Engineer: The target is a PqqD family protein from Alphaproteobacteria, and the site is a patch of strands with adjoining loops. The binder is a nanobody, numbered sequentially rather than by an antibody scheme.

Target: MVTIDTVLVRTDHCLVSEIDNELVMMDVQSGHYFTLDAIGNNIWNRLEQPVRVGDLCVILEQAYAAPLDVITADVLRLLDSMAGEGLVKVAA

Starting binder: QVQLQESGGGLVQAGGSLRLSCAASGRTLRILFAGWFRQAPGKEREFVAAIDASGSQINYADSVKGRFTISRDNAKNTVYLQMNSLKPEDTAVYYCAAVVLEEGGIINIYWGQGTQVTVSS

Predicted structure:
């Protein structure tokens, strides 16, 4: 389970295409595909390097002018889903 | 609505070559990603090769690098796998998978029914 103290990085085995500011992705190992909306696209880009989830949430609060508790809940839900699909991995 | 049809499988001697094709039909506007996977008897399905929409991002499994080449013809909505220097270990059912942009902006994944490749020693 992903927590605010977890350090995550995106995997390198996905093909990625942007359509209308959203991402369409295919994990070449599994053959599964995923879509990310504009906010998910932003998160994906920030995961190119390892990042602590709590720090990511603070950054997104500043970018989107939304309450931190709402952002944190949404980010944790998305990152749990991505981890379950093998799109991200624990870095440290 | 969208169907993927593999062809080109068969029996071949070790060291030989085959070319597999995967044609997308129906309401396909374009293939965004496509890949080949294979499953040998008693084993799990494994990744072979994948290609993006432009052909600029291509991935191969280590076991096939240098021997297999994935390519695509976007005008025909078709993806190819050229398999050279075939080995008995390449024997499997080969499946095409594609993430497709359909008419109406819908994105879905489709899998073909598979084509048998048998490499005799």
């Amino acid at each position: 389970m992903v927590t605010i103290d977890t350090v995550l990085v995106r995997t390198d085995h996905c093909l990625v295409s942007e359509i209308d500011n959203e991402l369409v992705m295919m994990d070449v190992q599994s053959g599964h595909y995923f879509t990310l909306d504009a906010i998910g696209n932003n998160i994906w880009n920030r995961l190119e390097q390892p990042v602590r989830v709590g720090d990511l949430c603070v950054i997104l609060e500043q970018a989107y002018a939304a309450p931190l508790d709402v952002i944190t809940a949404d980010v944790l839900r998305l990152l749990d889903s991505m981890a379950g699909e093998g799109l991200v991995k624990v870095a440290a | 609505q969208v169907q993927l049809q593999e062809s080109g499988g068969g029996l071949v001697q070790a060291g030989g070559s085959l070319r597999l094709s995967c044609a997308a039909s129906g309401r396909t506007l374009r293939i965004l990603f496509a890949g080949w996977f294979r499953q040998a008897p008693g084993k799990e399905r494994e990744f072979v090769a994948a290609i993006d929409a432009s052909g600029s991002q291509i991935n191969y499994a280590d076991s096939v690098k240098g021997r297999f080449t994935i390519s695509r013809d976007n005008a025909k909505n078709t993806v190819y796998l050229q398999m050279n220097s075939l080995k008995p270990e390449d024997t499997a059912v080969y499946y095409c998978a594609a993430v497709v942009l359909e008419e109406g902006g819908i994105i879905n994944i489709y899998w073909g029914q598979g084509t048998q490749v048998t490499v005799s020693s």

Analyst: All structures and outcomes here are computed predictions, untested by experiment. Each variant is compared with its parent, the best design so far.

Engineer: Could A50R/Q57D/N59D/N108T boost predicted affinity?

Analyst: No, it is predicted to reduce binding sharply. In the parent, binder Ala50 and Asn59 rest on target Val28, while binder Gln57 touches target Leu15 and hydrogen-bonds to the Val16 backbone. The variant has no reliable pose; charges may suit this greasy patch poorly.

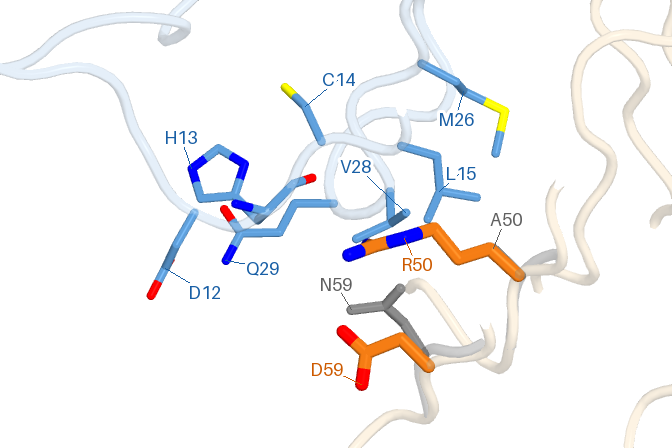
A50R/N59D is overlaid on the parent's pose near target Leu15 and Val28, with old side chains gray, new ones orange and target residues blue. Each close-up shows one of several predicted models, with close polar atoms joined by dashes; the text goes by what most predictions agree on, which may be fewer bonds.

Engineer: What is the expected outcome of I51N?

Analyst: Improved binding is predicted, making this the parent. Both side chains at this CDR2 position only graze target Leu15, so the contacts don't explain the gain.

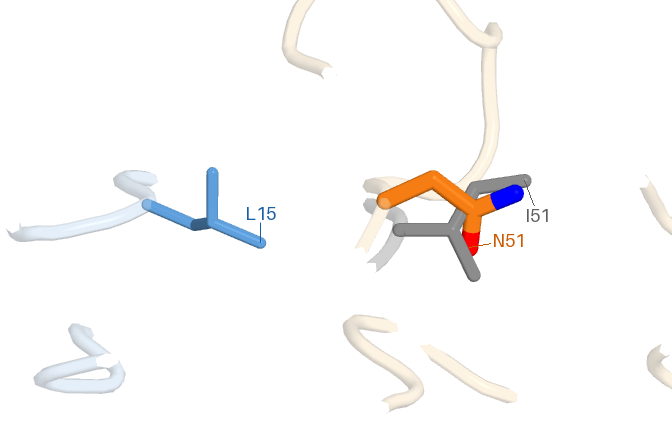
I51N is shown beside target Leu15.

Engineer: Does F33E/I107M improve recognition?

Analyst: No, predicted recognition worsens greatly. In CDR1, Glu33 hydrogen-bonds to target Ser17 but loses phenylalanine's packing on Val24 and Met25. In CDR3, Met107 reaches target Ile19 but loses a backbone hydrogen bond to target Tyr33. Either substitution could be costly.

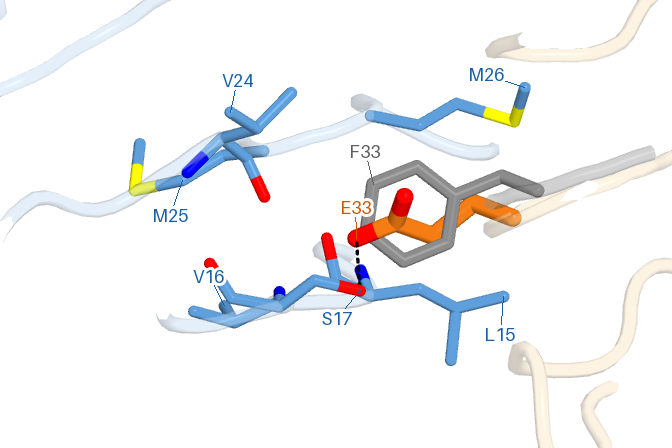
F33E is shown with target Ser17, Val24 and Met25.

Engineer: Could A50E/I107V strengthen modelled binding?

Analyst: No, binding is expected to fall steeply, and no dependable pose emerges. Glutamate puts charge where alanine meets target Val28, and valine shortens the side chain lying on target Val24, but their effects can't be separated.

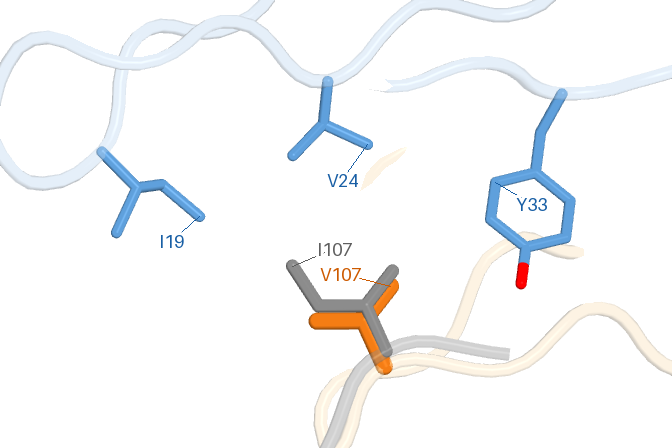
I107V is overlaid on the parent's pose near target Ile19, Val24 and Tyr33.

Engineer: What should we expect from N59I/I107R?

Analyst: Predicted binding is about the same, so the parent stays. Binder Ile59 adds target His13 and Leu15, and binder Arg107 forms a salt bridge with target Glu22 while keeping the backbone bond. Binder Ala50 loses target Val28, and the new contacts bring no clear net benefit.

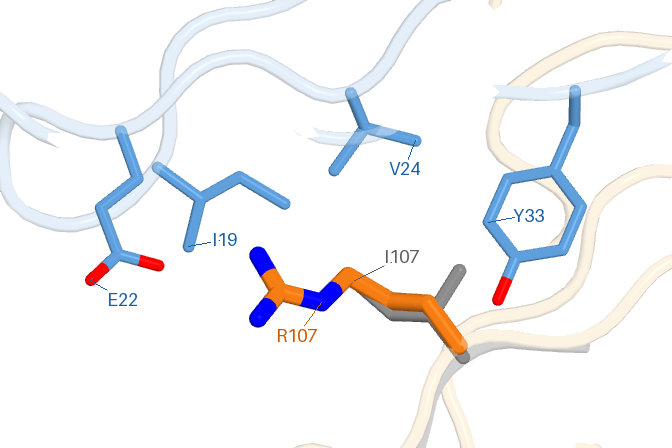
I107R is shown with target Glu22, Val24 and Tyr33.

Engineer: Does F33Y/I109M confer better recognition?

Analyst: No, modelled recognition worsens. The binder's new tyrosine hydrogen-bonds to target Val16, Ser17 and Val24, and binder Met109 adds target Gly31 and His32. Those bonds may not repay the cost of stripping water from the hydroxyl, though neither substitution is isolated.

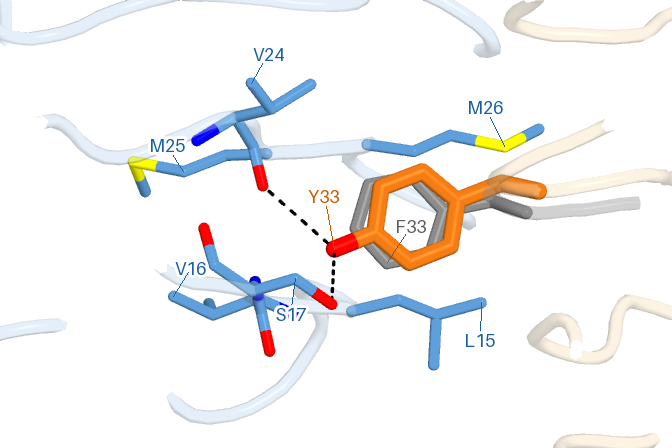
F33Y is shown with target Val16, Ser17 and Val24.

Engineer: Could F33Y/Q57K raise computed affinity?

Analyst: No, it is predicted to weaken binding severely. Alongside the tyrosine, lysine replaces the glutamine that bonds to target Val16's backbone. Losing that anchor might matter, but the pose is too uncertain to tell.

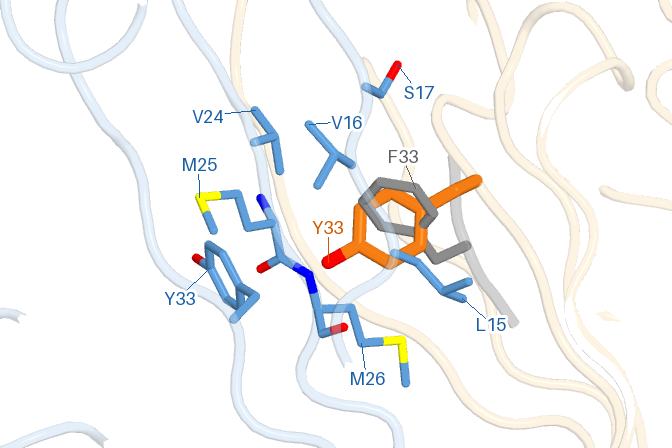
F33Y is shown near target Leu15, Val16 and Met26.

Engineer: What is the likely effect of L32A?

Analyst: Predicted binding is much weaker, with no trustworthy pose. The parent's Leu32, in CDR1, lies against target Ile19 and Val24, and alanine seems too short to bridge them.

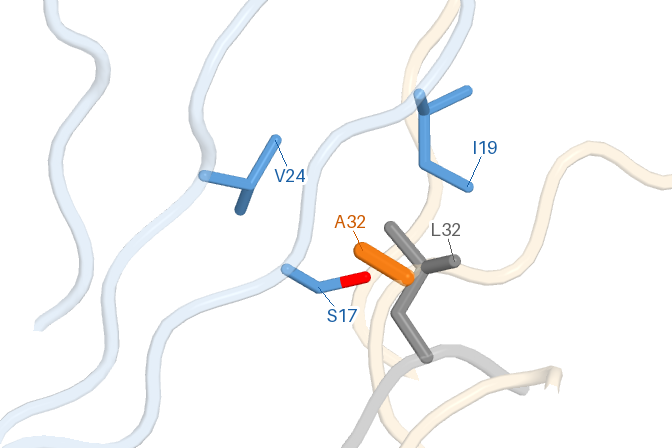
L32A is shown with target Ser17, Ile19 and Val24.

Engineer: Does N59L/I109M improve recognition?

Analyst: Yes, predicted recognition improves, and this becomes the parent. Binder Leu59 extends from target Val28 to His13 and Leu15. Binder Met109 extends from target Tyr33 to Met26, Gly31 and His32, and framework Arg45 bonds to target Ser30's backbone. Broader nonpolar packing plausibly helps, with credit belonging to the pair.

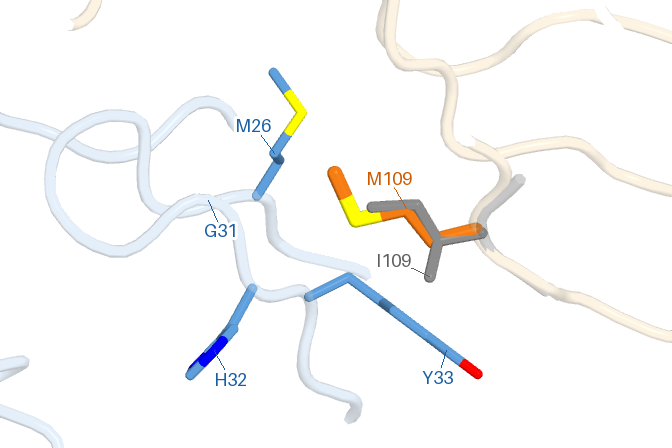
I109M is shown with target Met26, Gly31, His32 and Tyr33.

Engineer: Could L32V/L59T/I107V/N108R tighten predicted binding?

Analyst: No, it is expected to reduce binding. Binder Val32 only brushes the target, Thr59 loses target His13 and Leu15, and Val107 loses target Tyr33. Binder position 108 stays marginal. The shorter side chains apparently lack reach.

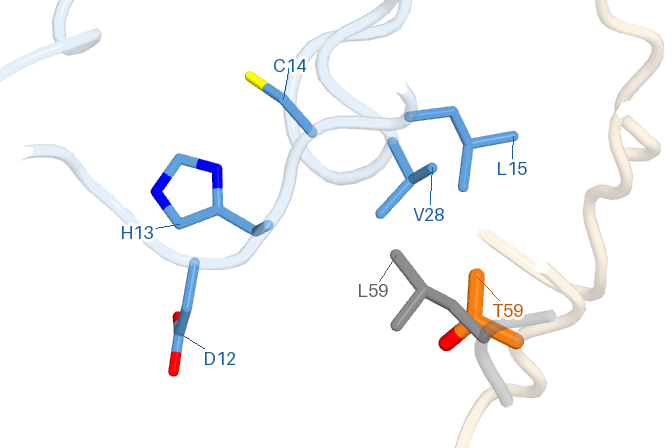
L59T is shown with target His13, Leu15 and Val28.

Engineer: What is the expected outcome of F33I/L59N?

Analyst: Diminished binding is predicted. Binder Ile33 keeps most of phenylalanine's contacts but loses target Val24. Binder Asn59 merely skims target Leu15 and Val28, where leucine packs. Either loss could contribute.

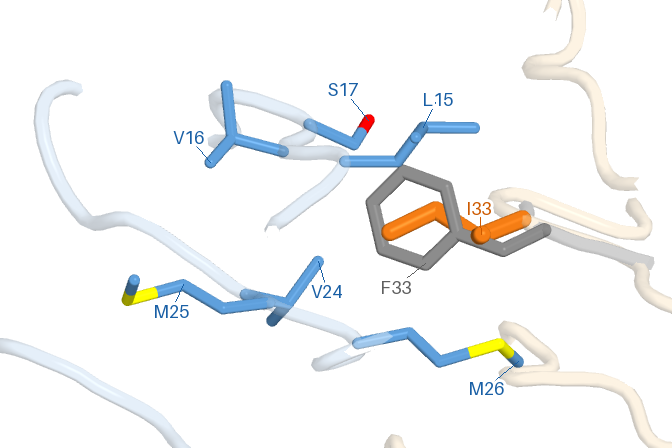
F33I is shown with target Leu15, Val24 and Met26.

Engineer: Does L32E/D52P/Q57A/I107P confer better recognition?

Analyst: No, predicted recognition is far poorer. Binder Glu32 loses target Val24, Ala57 loses the bond to target Val16, and Pro107, which has no backbone NH, loses the bond to target Tyr33. Binder position 52 still hardly engages.

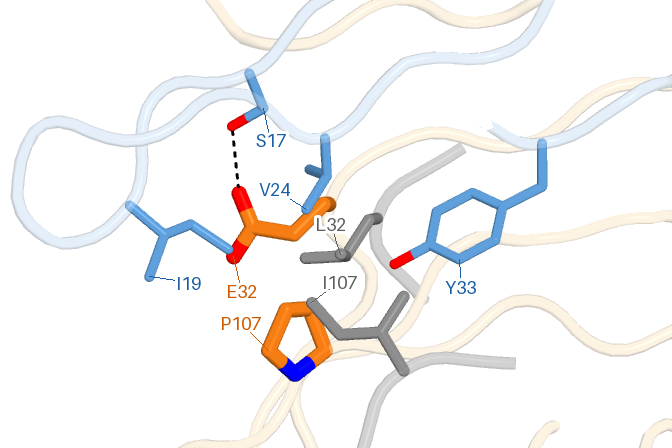
L32E/I107P is shown with target Ile19, Val24 and Tyr33.

Engineer: Could G35E boost modelled affinity?

Analyst: No, binding is expected to drop. Glutamate reaches target Met26 and Val28, where glycine makes little contact, but binder Met109 loses target Met26 and binder Trp111 loses target Gly31. It may crowd its neighbours or bury an unpaired charge.

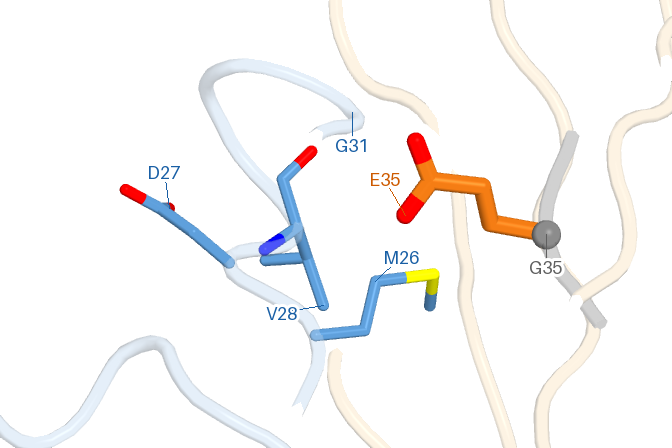
G35E is shown with target Met26, Val28 and Gly31.

Engineer: What should we expect from L29F/F33I/D52N/I106V?

Analyst: Predicted binding improves, and all four carry forward. Binder Asn52 hydrogen-bonds to target Val16's backbone, perhaps because its amide can donate where aspartate cannot. Binder Gln57 adds a bond to target Cys14's backbone, and binder Leu101 meets target Ile19. Binder Ile33 gives up target Ser17 and Val24, while positions 29 and 106 make no lasting contact. No single substitution can claim the gain.

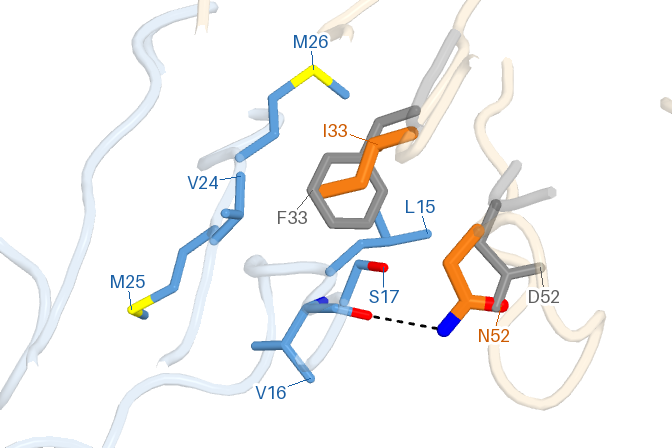
F33I/D52N is shown with target Leu15, Val16 and Met26.

Engineer: Does I33Y/L101Q improve recognition?

Analyst: No, modelled recognition declines. Tyrosine again bonds to target Val16, Ser17 and Val24, but binder Asn52 and Gln57 lose their newly gained bonds. Binder Gln101 only grazes target Ile19. New hydrogen bonds can evidently come at the expense of existing ones.

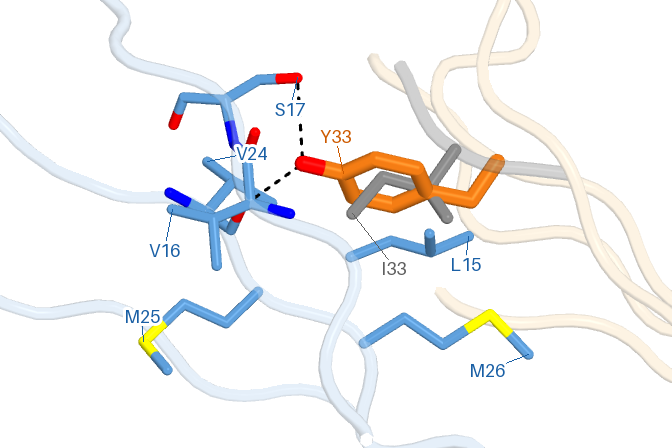
I33Y is shown with target Val16, Ser17 and Val24.

Engineer: Could L32A/M109F strengthen computed binding?

Analyst: No, it is predicted to reduce binding greatly. Binder Ala32 loses target Ile19, Phe109 loses target Gly31, and Ile107 loses its bond to target Tyr33. New backbone bonds to target Ser17 don't appear to compensate, consistent with L32A alone.

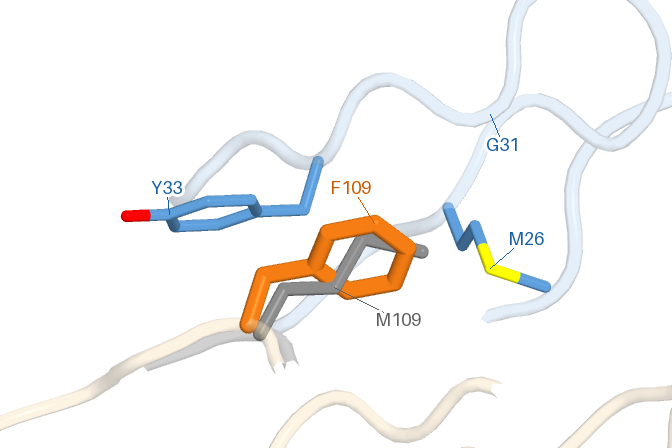
M109F is shown with target Met26, Gly31 and Tyr33.

Engineer: What is the likely effect of L32D/N51E/V99A/L101D?

Analyst: Much diminished binding is expected. Binder Asp32 trades its packing for a bond to target Ser17, Asp101 leaves target Ile19, and Ala99 loses target Met26. Binder Glu51 remains peripheral. Lost hydrophobic coverage is a plausible cause.

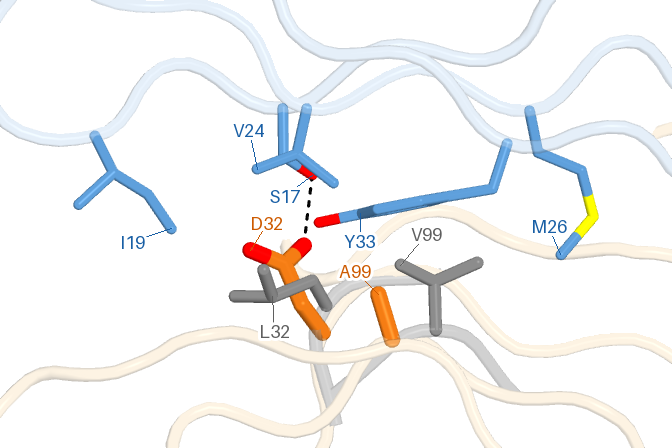
L32D/V99A is shown with target Ser17, Ile19 and Met26.

Engineer: Does I33T confer better recognition?

Analyst: No, predicted recognition worsens. Threonine keeps target Leu15 and Met26 but loses Val16 and Met25, suggesting it is too small and polar for this spot.

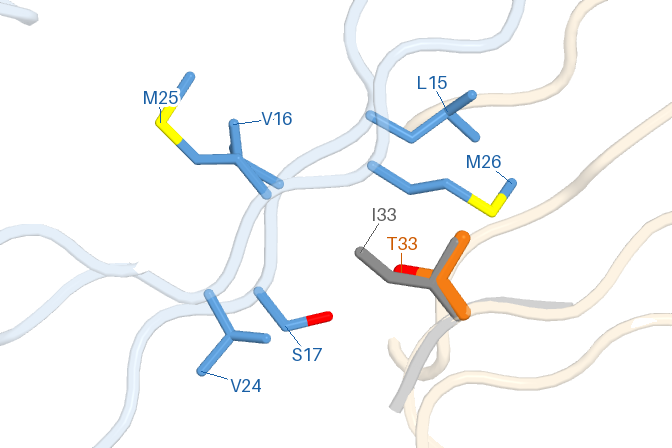
I33T is shown with target Leu15, Val16, Met25 and Met26.

Engineer: Could M109N raise predicted affinity?

Analyst: No, modelled binding falls sharply. Asparagine still touches target Tyr33 and bonds to the Gly31 backbone, but no longer covers Met26. That bond seems a poor exchange for methionine's long, flexible, nonpolar side chain.

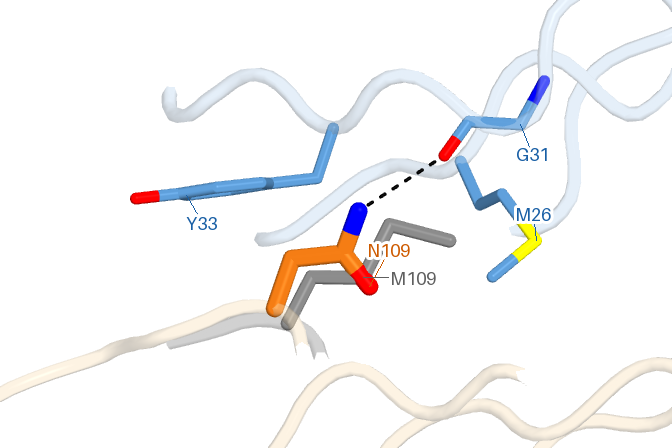
M109N is shown with target Met26, Gly31 and Tyr33.

Engineer: Which design is best overall?

Analyst: The one carrying L29F/F33I/I51N/D52N/N59L/I106V/I109M. It is predicted to bind far better than the start, with a confidently modelled interface.

Final binder: QVQLQESGGGLVQAGGSLRLSCAASGRTFRILIAGWFRQAPGKEREFVAANNASGSQILYADSVKGRFTISRDNAKNTVYLQMNSLKPEDTAVYYCAAVVLEEGGVINMYWGQGTQVTVSS

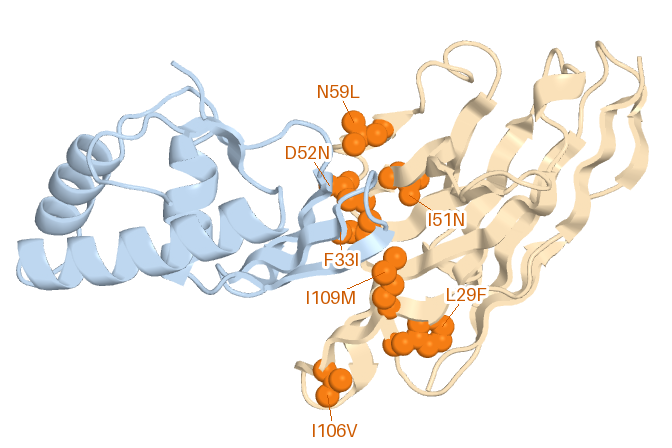
The final complex shows the target in pale blue and the binder in pale orange, with side chains that differ from the start as orange spheres.

Engineer: What does this target want from a binder?

Analyst: The predictions favor nonpolar side chains with enough reach: binder Leu32 across target Ile19 and Val24, isoleucine or phenylalanine at binder position 33 against target Leu15 and Met26, binder Leu59 over target His13, Leu15 and Val28, and binder Met109 against target Met26, Gly31 and Tyr33.

They also favor hydrogen bonds from binder Asn52 and Gln57 to the target backbone around Cys14 and Val16, and from binder Ile107's backbone to target Tyr33. Binder Asn51 helps for no evident reason.

They disfavor shrinking binder Leu32, polar side chains at 33 or 109, and glutamate at 35. Variants that put acids on the hydrophobic patch fare poorly, and extra hydrogen bonds generally don't make up for lost packing.